The target is a bacterial DUF3168 domain-containing protein: MSVDTIEKAIRSILVNNSTVKAITTRCYPATLPQDPTYPLILFFKVTGNRDHHLQGPSGLAHPRFQVEAWATTYDAAKALANAIRGALDGYKGTVGTVVIGSILIESERDVYEDAVSCHRVIMDFFVWHSE

The starting antibody Fv, numbered sequentially along each chain: VH: EVQLQESGPSLVKPSQTLSLTCSVTGVSVDENEWNWIRKFPGNKFEYMGYIIPFGVTNYNPSLKSRISFTRDTSKNQFYLKLNSVTTEDTATYYCAIYSLDIWGAGTTVTVSS VL: DVVMTQSPVSLPVSLGDQASISCRSSQSLQDSRGSNFLHWFLQKPGQSPKLLIYKASNRVSGVPDRFSGSGSGTDFTFKISRVEAEDLGVYFCFQDFYTPYTFGGGTKLEIK

Every structure and binding outcome here is computed, not measured.

Problem. Light Phe37 rests on target Ser107, Glu108 and Arg109, and the backbone of light Asp96 hydrogen-bonds to Arg109. Does light F37W/D96W make a weaker binder?

Solution. Yes, a far weaker one is predicted, so the starting sequence remains the working design. No reliable complex emerges; two bulky indoles may crowd this patch.

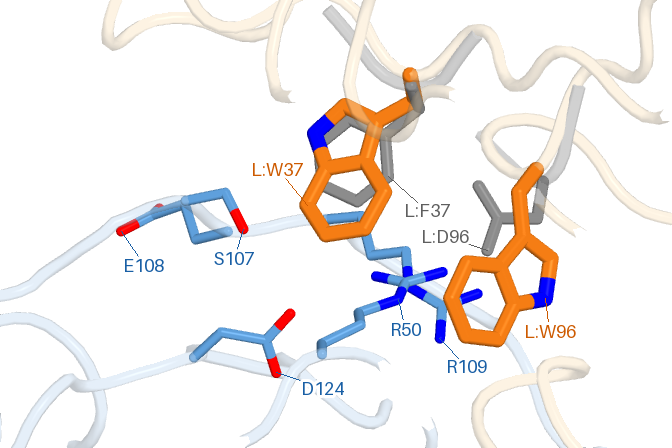
Light F37W/D96W overlaid on the earlier pose by target Ser107 to Arg109, with old side chains gray, new ones orange and target residues blue. The close-ups each come from a single predicted structure, whose polar contacts are dashed; only those that persist from model to model count as bonds in the text.

Problem. Light Asp31 hydrogen-bonds to the target's Glu108 backbone, and light Tyr101 to its Arg109. Would light D31S/Y101G make the binder better?

Solution. Probably not; it looks far worse and is dropped. Its placement is uncertain, but glycine cannot supply tyrosine's hydrogen bond, and serine may be too short to replace aspartate.

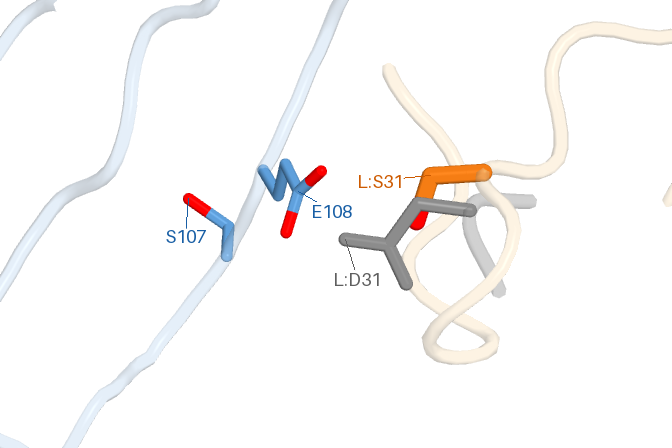
Light D31S beside target Ser107 and Glu108.

Problem. Besides Asp31 at the target's Glu108 backbone, the light chain offers Arg33, which pairs with target Asp89, touches Ile105 and sits near the like-charged Arg85. How does light D31T/R33K compare in affinity?

Solution. It is predicted to fall far short, and is discarded. No trustworthy structure explains why, though keeping the charge at light 33 is not enough to save this pair.

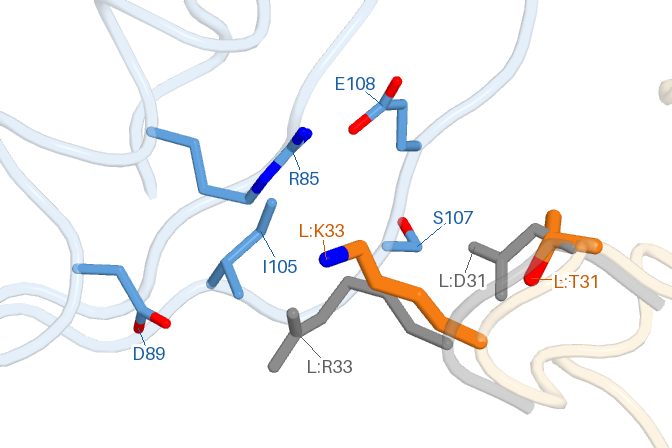
Light D31T/R33K near target Arg85, Asp89, Ile105 and Glu108.

Problem. Heavy Pro53 touches target Ala30, while light Ser32 has no lasting contact. What happens to binding with heavy P53V/light S32K?

Solution. It likely goes up, and this becomes the working design. Heavy Val53 meets target Leu32 and Leu42, while light Lys32 finds no steady partner. Heavy Tyr98 trades hydrogen bonds to target Gln66 and Asp124 for contact with Thr47. Burying valine against leucines plausibly helps, though neither substitution is tested alone.

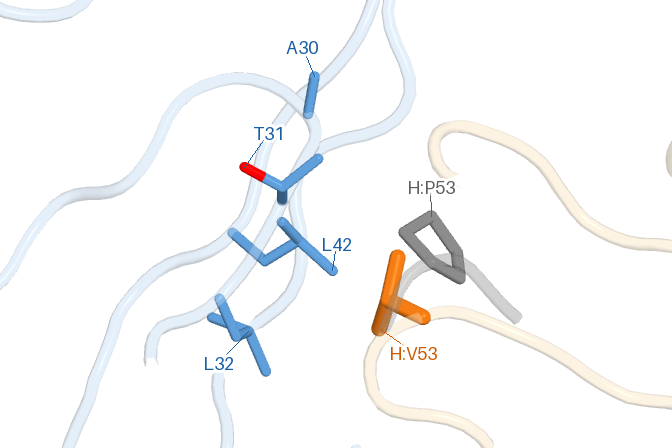
Heavy P53V among target Ala30, Thr31, Leu32 and Leu42.

Problem. Heavy Asn32 grazes target Phe44 and Lys45, and heavy Val53 lies against Leu32 and Leu42. How does heavy N32E/V53S alter recognition?

Solution. Predicted recognition worsens, so we keep the working design. Heavy Glu32 and Ser53 hydrogen-bond to target Thr47 and the Ala30 backbone, respectively. However, the leucine packing disappears, as does heavy Asp101's salt bridge to target Arg50. Hydrogen bonds must pay for displacing water, and these may not cover the losses.

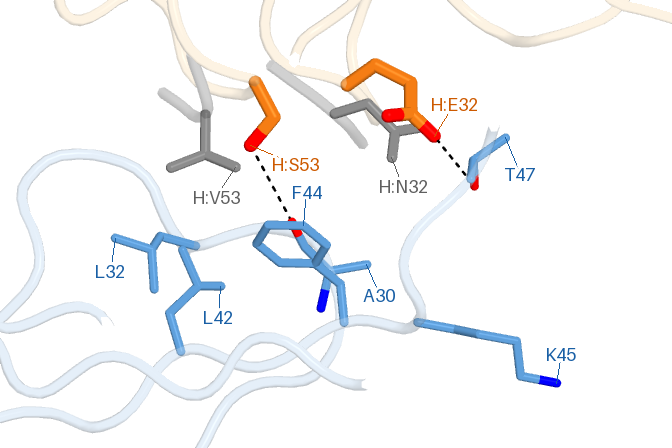
Heavy N32E/V53S near target Ala30, Leu32, Leu42 and Thr47.

Problem. Heavy Tyr98 covers target Phe44, Val46 and Thr47, hydrogen-bonding to the last; light Tyr101 bonds to target Arg109. Say we engineer heavy Y98V/light Y101E. Gain, loss or no real change?

Solution. A large predicted loss, and the pair is set aside. No dependable binding mode is found. Glutamate could in principle pair with arginine, but may lack the reach, and valine's side chain cannot hydrogen-bond.

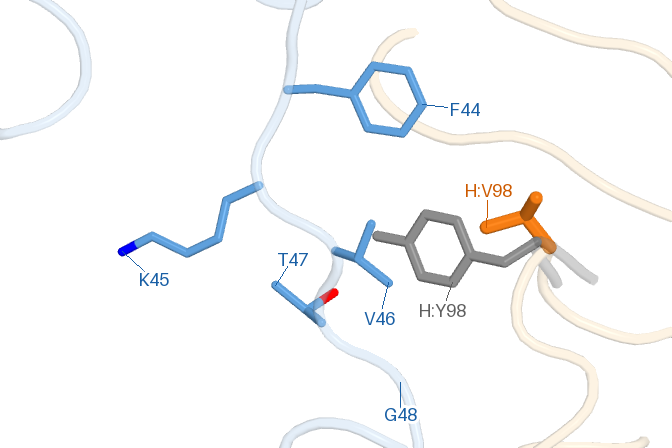
Heavy Y98V overlaid on the earlier pose beside target Phe44 to Gly48.

Problem. Heavy Asp30 brushes target Ala30 and Thr31, and heavy Tyr98 still contacts Phe44, Val46 and Thr47. Does heavy D30R/Y98W weaken binding?

Solution. Not weaker, just about equivalent in the prediction, so the working design stands. Heavy Arg30 leans on target Thr31, and heavy Trp98 keeps Phe44 and Val46 but loses the Thr47 bonds. Small gains and losses may cancel.

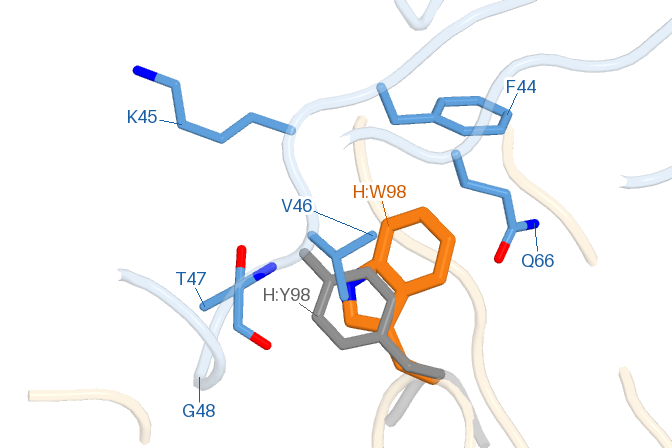
Heavy Y98W beside target Phe44, Val46 and Thr47.

Problem. Heavy Ile52 sits on target Trp70, and light Ser35 on target Ser107. Would heavy I52V/light S35P improve the binder?

Solution. Probably not; it looks far worse and is left behind. Both contacts survive, and light Pro35 adds target Glu106, so local packing does not explain the drop. Proline may distort its loop, and heavy Asp101 loses its salt bridge to target Arg50.

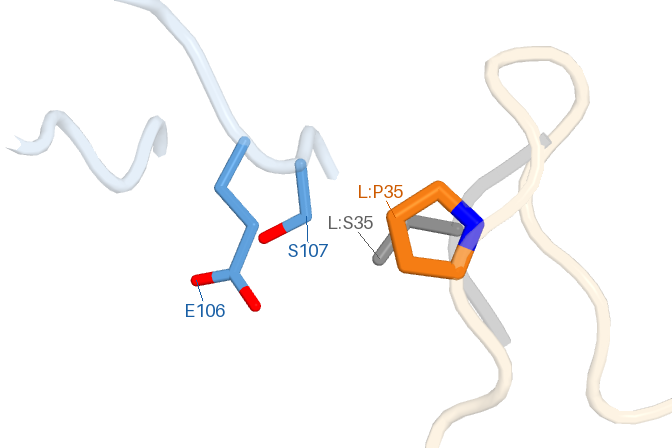
Light S35P beside target Glu106 and Ser107.

Problem. Heavy Ile52 contacts target Trp70, and light Phe37 spans target Ser107 to Arg109. How does heavy I52Q/light F37L compare with the working design?

Solution. Its computed affinity falls far short, and it is rejected. The complex cannot be placed with confidence. Polar glutamine may suit the tryptophan's face poorly, but the leucine could also be responsible.

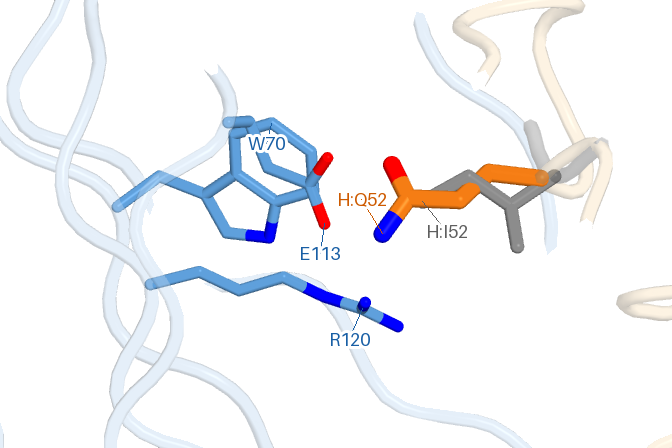
Heavy I52Q overlaid on the earlier pose near target Trp70, Glu113 and Arg120.

Problem. Heavy Tyr98 lies along target Phe44, Val46 and Thr47. Light Arg33 now pairs with target Glu108 and presses on Ile105 and the positive Arg85. What happens to binding with heavy Y98Q/light R33Y?

Solution. It likely rises, giving a new working design. Heavy Gln98 retains a hydrogen bond to target Thr47. Light Tyr33 spreads over target Arg85, Ile105, Ser107 and Glu108, while light Lys32 takes over the Glu108 salt bridge, albeit near the like-charged Lys78. A neutral ring plausibly relieves repulsion from Arg85, though the credit belongs to the pair.

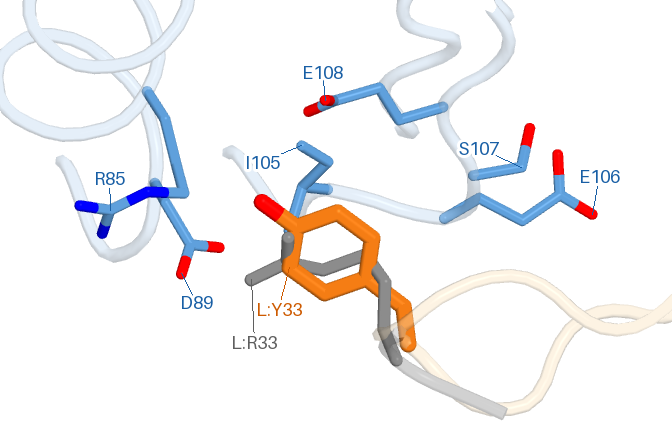
Light R33Y among target Arg85, Ile105, Ser107 and Glu108.

Problem. Heavy Phe54 nestles against target Leu32 and Trp70; heavy Leu100 has no consistent contact. How does heavy F54R/L100P alter recognition?

Solution. Modelled recognition improves, and both substitutions are carried forward. Heavy Arg54 runs along target Leu32, Pro33 and Gln34, heavy Val53 gains contacts including Trp70, and heavy Pro100 just skims target Arg50. Arginine's long stem may supply packing while valine covers for the missing ring; proline may also stiffen its loop.

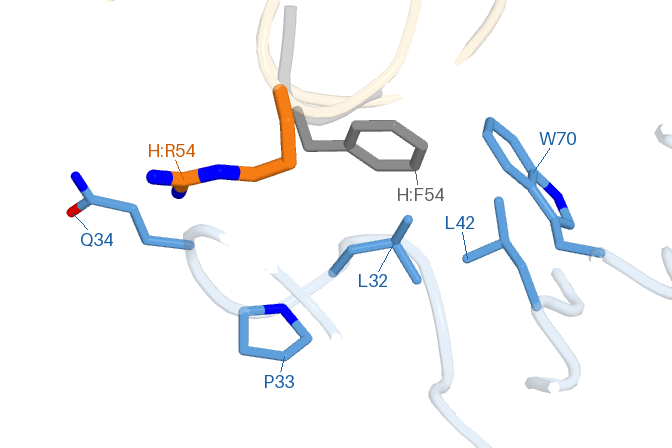
Heavy F54R near target Leu32, Pro33, Gln34 and Trp70.

Problem. Light Tyr54 rests against target Arg50. Light Lys55, though near target Arg64, forms salt bridges with Glu106 and Asp124 and a hydrogen bond with Ser107. Say we make light Y54F/K55L. Gain, loss or no real change?

Solution. A large loss is predicted, and the working design stays. No credible arrangement appears. Phenylalanine preserves the ring, so suspicion falls mainly on leucine, which cannot satisfy two carboxylates.

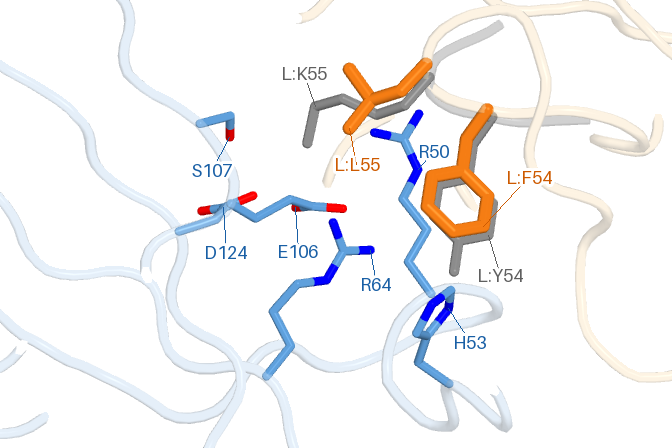
Light Y54F/K55L overlaid on the earlier pose near target Arg50, Glu106 and Asp124.

Problem. Light Tyr33 hydrogen-bonds to target Arg85 and covers Ile105, Ser107 and Glu108; light Thr99 only grazes target Val111. Is light Y33S/T99D a weaker binder?

Solution. Yes, much weaker by prediction, so it is not kept. Its position on the target is unresolved. Serine retains a hydroxyl without the ring's reach or surface, and aspartate may add an unwelcome charge.

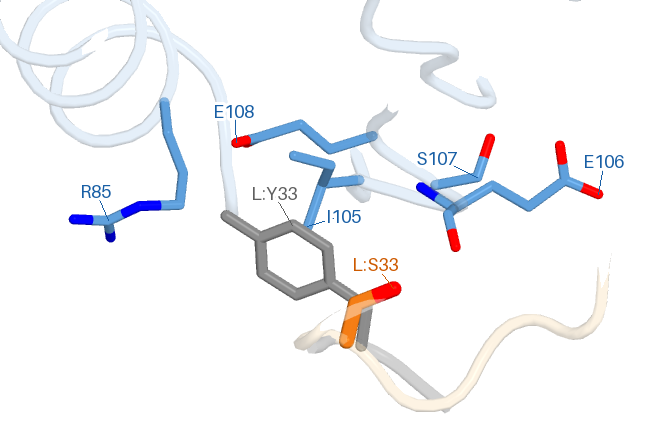
Light Y33S overlaid on the earlier pose near target Arg85, Ile105 and Glu108.

Problem. Light Phe37 contacts target Ser107 to Arg109, and light Tyr54 contacts target Arg50. Would light F37Q/Y54W make the binder better?

Solution. Probably not; it looks essentially unchanged, and the working design holds. Light Gln37 swaps packing for a hydrogen bond to target Ser107, while light Trp54 reaches target Arg50, Asp51, Arg64 and Phe126. The larger ring may offset contacts lost elsewhere.

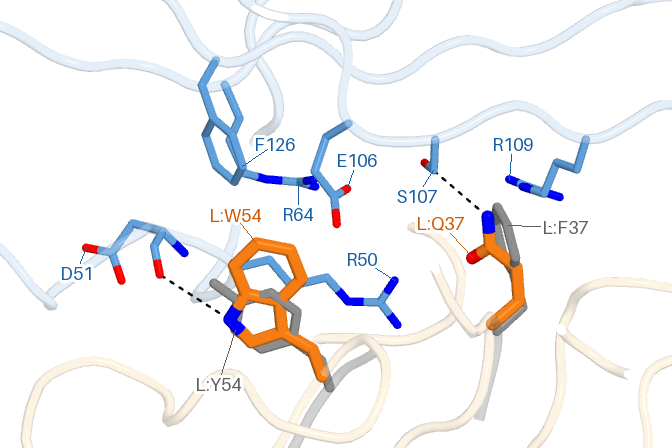
Light F37Q/Y54W near target Arg50, Arg64, Ser107 and Phe126.

The best design carries heavy P53V/F54R/Y98Q/L100P and light S32K/R33Y, and is predicted to bind far better than the start: VH: EVQLQESGPSLVKPSQTLSLTCSVTGVSVDENEWNWIRKFPGNKFEYMGYIIVRGVTNYNPSLKSRISFTRDTSKNQFYLKLNSVTTEDTATYYCAIQSPDIWGAGTTVTVSS VL: DVVMTQSPVSLPVSLGDQASISCRSSQSLQDKYGSNFLHWFLQKPGQSPKLLIYKASNRVSGVPDRFSGSGSGTDFTFKISRVEAEDLGVYFCFQDFYTPYTFGGGTKLEIK

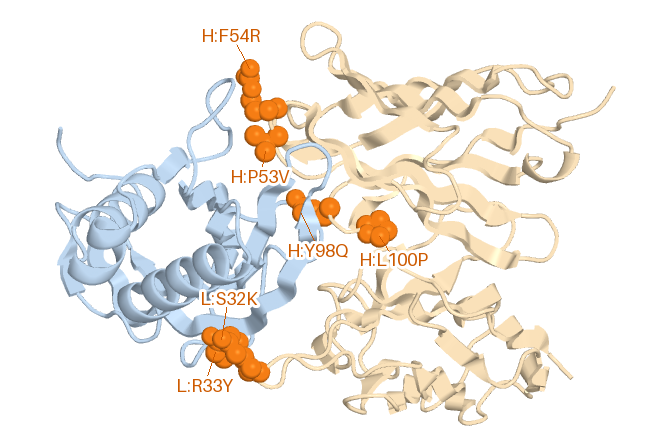
The final complex, with the target pale blue, the binder pale orange and the changed side chains as orange spheres.

What does this target want? With the caution that substitutions always come in pairs, the predictions favor nonpolar side chains at heavy 52 and 53 against target Trp70, Leu32 and Leu42, with room for arginine at heavy 54. Heavy 98 accepts tyrosine, tryptophan or glutamine. Heavy Glu33, Tyr50 and Asn58, never varied, supply polar partners for target Arg120 and Glu113.

Along the target's strand from Ile105 to Arg109, the predictions favor tyrosine at light 33, lysine at light 55 for Glu106 and nearby Asp124, and the hydrogen bonds of light Asp31 and Tyr101. An aromatic ring at light 54 suits target Arg50. They argue against shrinking light 31, 33 or 101, removing the charge at light 55, putting proline at light 35, or making heavy 52 or 53 polar.